Tuning a minibinder against a Burkholderia DUF3562 protein

This site on the DUF3562 domain-containing protein from Burkholderia mixes oily and charged chemistry. Its helices expose tyrosine, valine, isoleucine and leucine beside arginines and aspartates, so a binder has to cover nonpolar surface without leaving buried charges unpaired.

Target sequence: MHHDMLFDSLLAAARRRSITEGELMHMLDDEIARLADGARVHDYLRVIAIRRVRERLASHARAADAAHARRSGAR

Starting minibinder, 89 residues: SDEEKEEKASMAIDAMLDFFENAPVPEKTAKAVKKLAKIPLKTRKARRKVAKGLLKLIKENPQVEKMLKGELKKIYKKAIKALKEYVAQ

All structures and effects described here are model predictions, untested by experiment. The binder meets the target mainly through its helices 1 and 5. Each variant is compared with the baseline, the best design so far, and a substitution is carried forward only where stated.

1. Changing methionine 11 to lysine in binder helix 1 is predicted to be strongly deleterious. The methionine lies against target Ala39, Val41, Tyr44 and Ile48, whereas the variant has no reliable bound arrangement. Burying a charge in this nonpolar patch is probably costly.

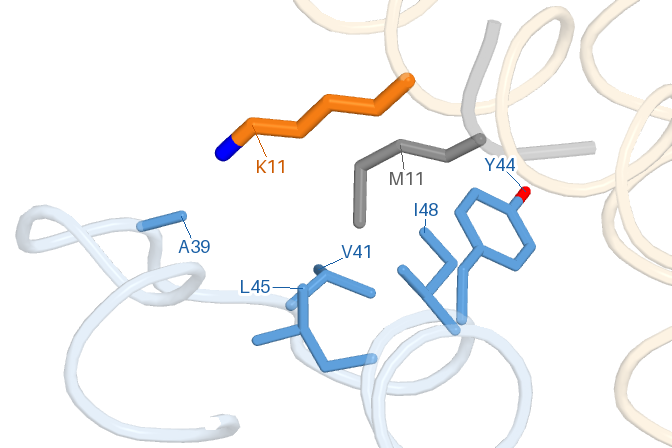
Methionine 11 (gray) to lysine (orange), with target Ala39, Val41, Tyr44, Leu45 and Ile48 in blue. Only one of the repeated predictions is pictured each time, with dashes for its possible hydrogen bonds; only those that persist from model to model count as bonds in the text.

2. With alanine 23 changed to leucine in a binder loop, predicted affinity is lower. The alanine has no persistent contact with the target and the variant's placement is uncertain, so contacts do not explain the loss.

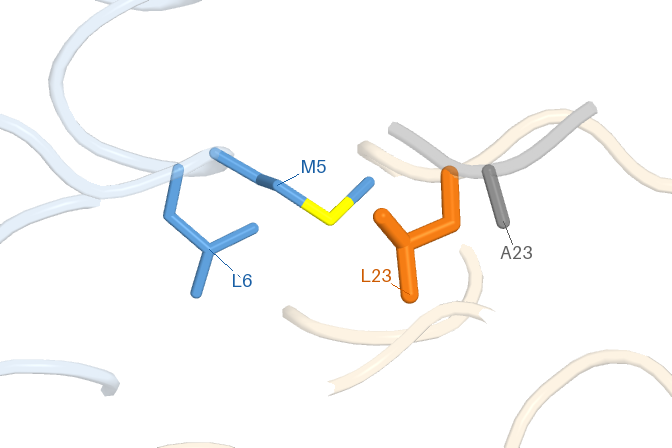
Alanine 23 to leucine, with target Met5 and Leu6.

3. Lysine 78 to isoleucine, in helix 5, is expected to reduce affinity sharply. The lysine rests against target Asp43 and Tyr44 and forms a salt bridge with the aspartate. Isoleucine has neither its charge nor its reach, and no dependable complex emerges.

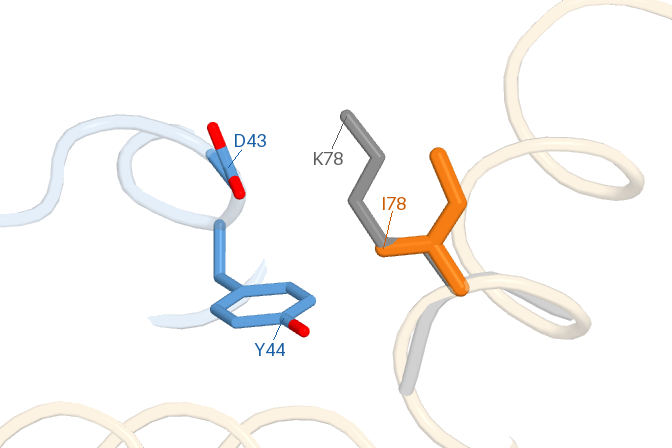
Lysine 78 to isoleucine, overlaid on the baseline pose, with target Asp43 and Tyr44.

4. Isoleucine 75 to asparagine, also in helix 5, probably scores below the baseline. Isoleucine touches target Tyr44 and Val47, while asparagine keeps only the tyrosine. Reduced nonpolar coverage could account for a loss.

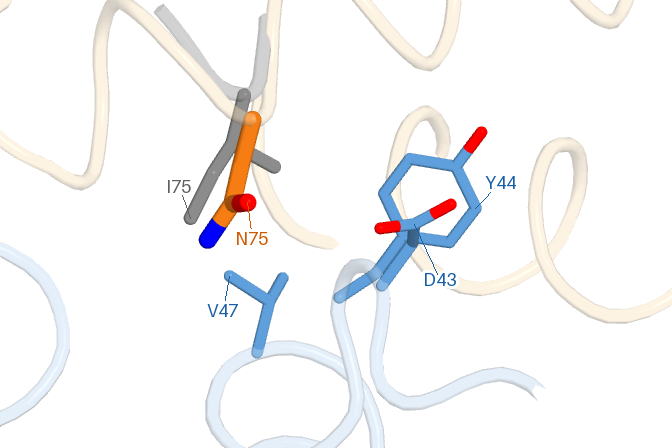
Isoleucine 75 to asparagine, with target Asp43, Tyr44 and Val47.

5. Predicted affinity is far lower when lysine 78 changes to glutamate. The positive partner of target Asp43 becomes negative, and the binding mode is left unresolved. Repulsion may contribute, though uncharged isoleucine also fares badly.

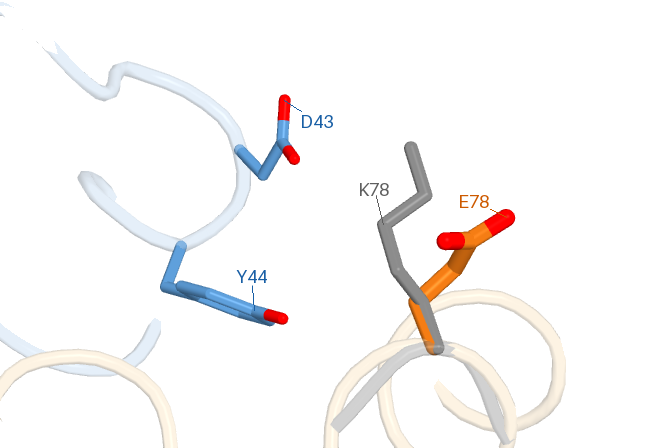
Lysine 78 to glutamate, overlaid on the baseline pose, with target Asp43 and Tyr44.

6. Alanine 15 to proline, within helix 1, is expected to give a much weaker binder. The alanine nestles against target Tyr44 and Val47, but the variant cannot be placed reliably. Proline lacks the backbone hydrogen bond donor that a helix uses, and likely distorts this one.

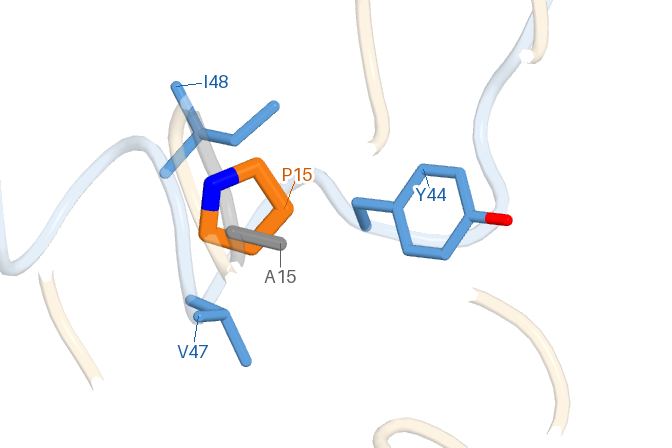
Alanine 15 to proline, overlaid on the baseline pose, with target Tyr44, Val47 and Ile48.

7. At the end of helix 1, asparagine 22 to aspartate is predicted to be deleterious. Asparagine touches target Leu6 and hydrogen bonds to Ser9 and Arg54, while the aspartate's contacts are uncertain. An acid near arginine looks attractive, but losing the amide's donor or putting charge beside leucine may cost more.

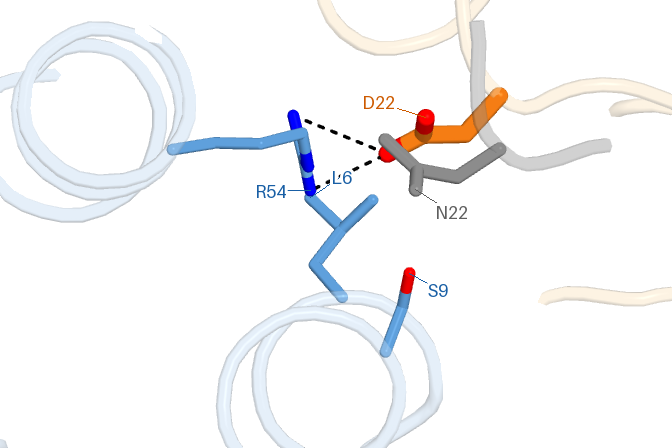
Asparagine 22 to aspartate, with target Leu6, Ser9 and Arg54.

8. Alanine 79 to tryptophan, in helix 5, scores far below the baseline. The alanine's methyl group meets target Tyr44, and there may be no room for a bulky indole. The variant finds no convincing fit.

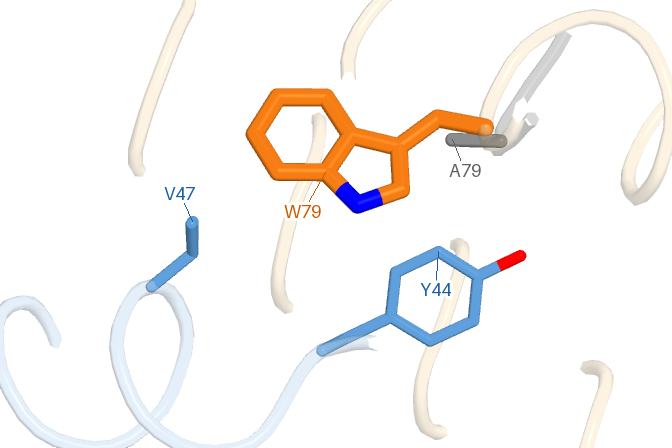
Alanine 79 to tryptophan, overlaid on the baseline pose, with target Tyr44 and Val47.

9. Lysine 78 to tyrosine is predicted to be highly deleterious. A ring could in principle stack with target Tyr44, but no trustworthy complex supports that here. Aromatic bulk seems a poor replacement for lysine's flexible chain and its pairing with target Asp43.

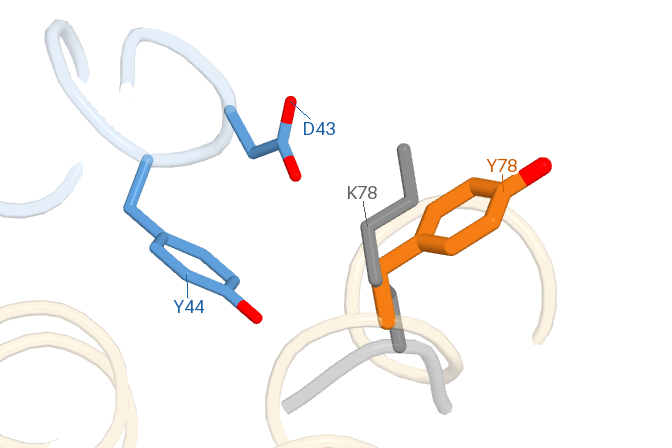
Lysine 78 to tyrosine, overlaid on the baseline pose, with target Asp43 and Tyr44.

10. Leucine 68 to valine, in the loop between helices 4 and 5, is predicted to be neutral. Leucine leans on target Met5, which the shorter valine only grazes. Close packing here appears dispensable, and the baseline keeps leucine.

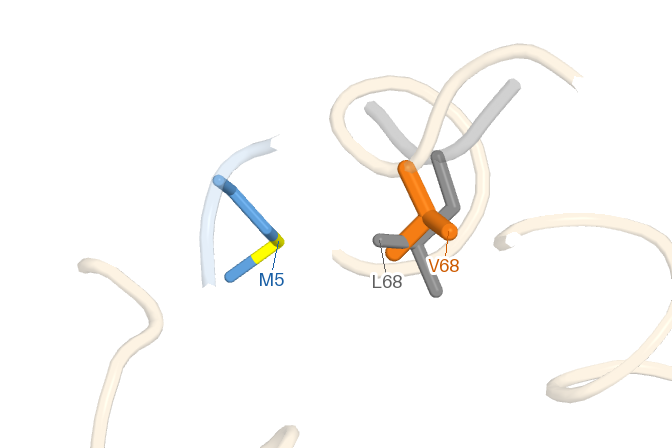
Leucine 68 to valine, with target Met5.

11. Changing alanine 79 to leucine is expected to reduce affinity greatly. As with tryptophan, a small side chain against target Tyr44 grows and the docking becomes uncertain. Both results suggest limited space.

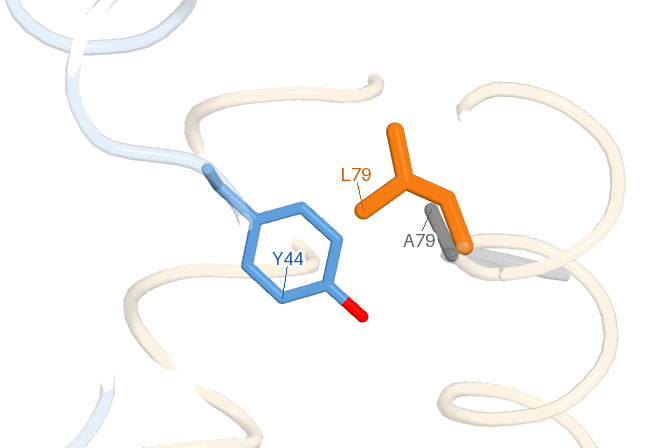
Alanine 79 to leucine, overlaid on the baseline pose, with target Tyr44.

12. With methionine 11 changed to proline, predicted affinity is much lower. No definite contacts replace those with the target's nonpolar patch around Val41 and Ile48. Proline probably both underfills the space and disturbs helix 1.

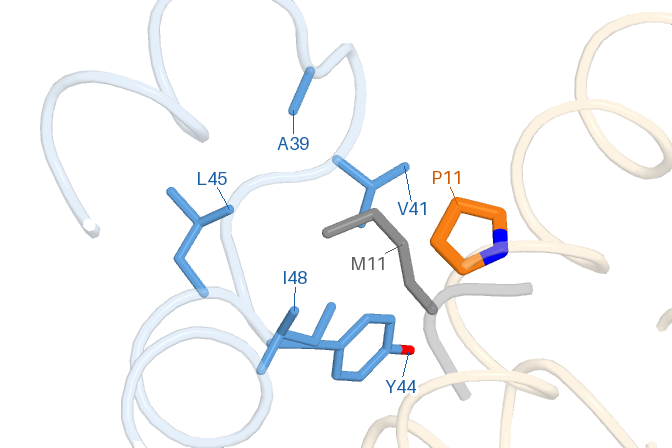
Methionine 11 to proline, with target Ala39, Val41, Tyr44, Leu45 and Ile48.

13. Methionine 11 to isoleucine scores far below the baseline. Although still nonpolar, the residue has no settled position on the patch that methionine covers. Hydrophobicity alone seems insufficient, and methionine's long, unbranched shape may be what fits.

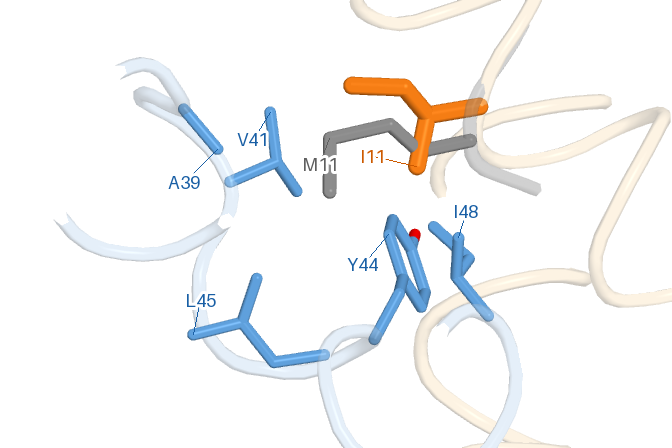
Methionine 11 to isoleucine, with target Ala39, Val41, Tyr44, Leu45 and Ile48.

14. Leucine 68 to isoleucine is expected to yield a far weaker binder. The leucine's contact with target Met5 gives way to an ill-defined complex. Since similarly branched valine is tolerated, the contacts offer no clear explanation.

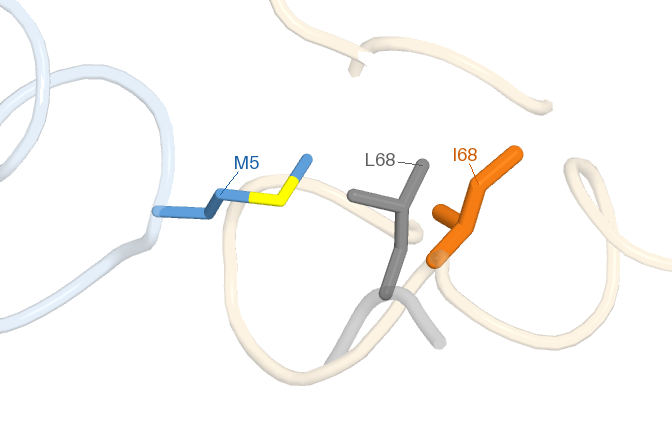
Leucine 68 to isoleucine, with target Met5.

15. Aspartate 14 to glutamate, in helix 1, is expected to enhance affinity greatly. Both acids touch target Ile48 and form salt bridges with Arg51 and Arg52, but glutamate also packs against Arg51. Its extra methylene plausibly adds contact surface and lets the charges meet more comfortably. This variant becomes the baseline.

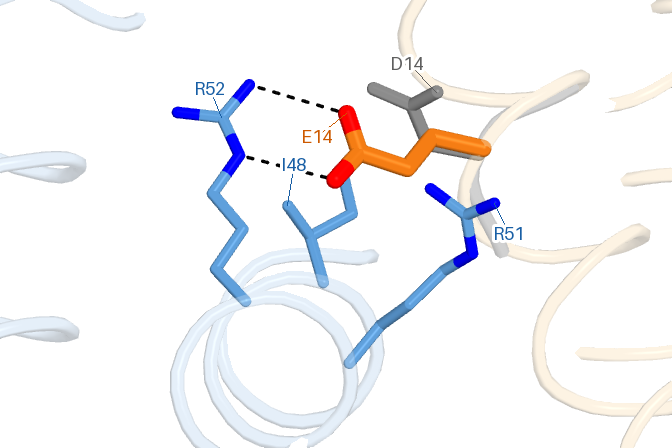
Aspartate 14 to glutamate, with target Ile48, Arg51 and Arg52.

16. When lysine 8 changes to glutamate in helix 1, predicted affinity is higher. Lysine touches target Val41, and glutamate keeps that contact while adding packing and a hydrogen bond to Tyr44, the likely source of the gain. Elsewhere, binder Ile75 trades target Val47 for Asp43, and binder Glu4 and Ala79 lose their packing against target Arg40 and Tyr44, respectively. Glu8 joins Glu14 in the baseline.

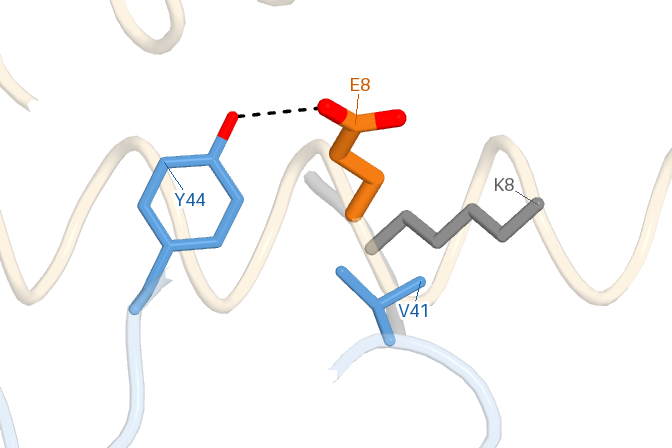
Lysine 8 to glutamate, with target Val41 and Tyr44.

17. Lysine 78 to asparagine is predicted to be severely deleterious. In this baseline, lysine lies along target Asp43 and Tyr44 without the earlier salt bridge. Asparagine exchanges that packing for a backbone hydrogen bond with Tyr44. Binder Ile75 regains target Val47 and binder Ala79 regains Tyr44, but binder Glu7 loses its hydrogen bond and packing with target Val41, and binder Glu8 stops packing against Tyr44. Lysine's value may therefore lie in its long chain as well as its charge.

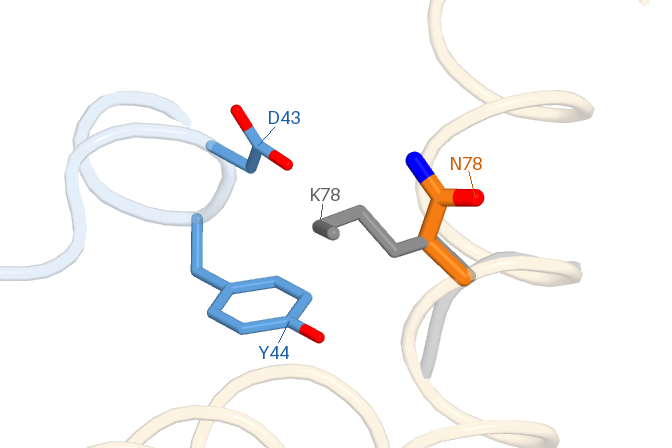
Lysine 78 to asparagine, with target Asp43 and Tyr44.

18. Leucine 72 to lysine, in helix 5, scores far below the baseline. Leucine sits against target Asp4 and Leu6, while the variant has no secure placement. Any attraction to the aspartate is presumably outweighed by bringing charge into a nonpolar contact.

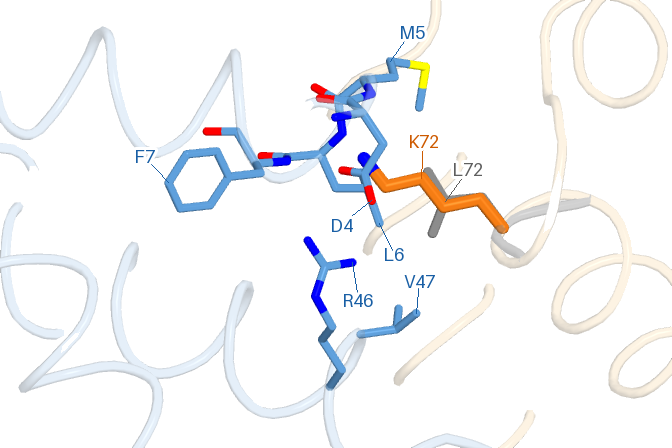
Leucine 72 to lysine, overlaid on the baseline pose, with target residues including Asp4, Met5 and Leu6.

19. Glutamate 4 to tyrosine, early in helix 1, leaves predicted affinity about unchanged. Glutamate only brushes target Arg40 and Val41, whereas tyrosine packs against both. Added contact need not bring a gain, and the baseline retains glutamate.

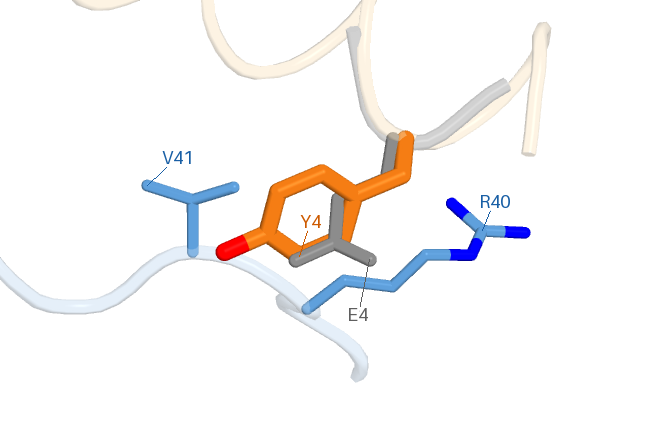
Glutamate 4 to tyrosine, with target Arg40 and Val41.

The best design combines aspartate 14 to glutamate with lysine 8 to glutamate. Its interface is modelled with confidence, and it is expected to be a much stronger binder than the starting design.

Final sequence: SDEEKEEEASMAIEAMLDFFENAPVPEKTAKAVKKLAKIPLKTRKARRKVAKGLLKLIKENPQVEKMLKGELKKIYKKAIKALKEYVAQ

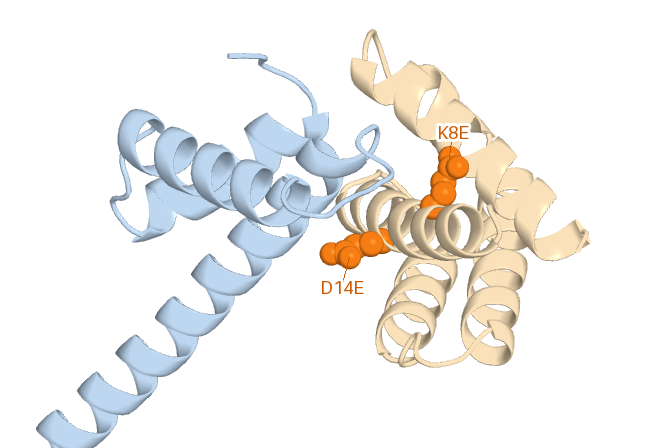
The final complex, with the target pale blue, the binder pale orange and the substituted Glu8 and Glu14 side chains as orange spheres.

For this target, the predictions favor a closely fitted nonpolar center bordered by well-placed acids. On binder helix 1, Met11 covers target Val41, Tyr44, Leu45 and Ile48, and small Ala15 sits against Tyr44 and Val47. Glutamate is preferred at binder position 14, facing target Arg51 and Arg52, and at position 8, hydrogen bonding to target Tyr44. Binder Glu7, Asp18 and Glu21 also pair with arginines and Phe19 adds nonpolar contact, though no variant tests them. At position 22, neutral asparagine is favored over aspartate.

On binder helix 5, the predictions favor nonpolar Leu72 and probably Ile75, a long lysine at 78 beside target Asp43 and Tyr44, and a small alanine at 79. They disfavor lysine at the nonpolar positions 11 and 72, proline within helix 1, isoleucine at 11 or 68, and extra bulk at 23 or 79.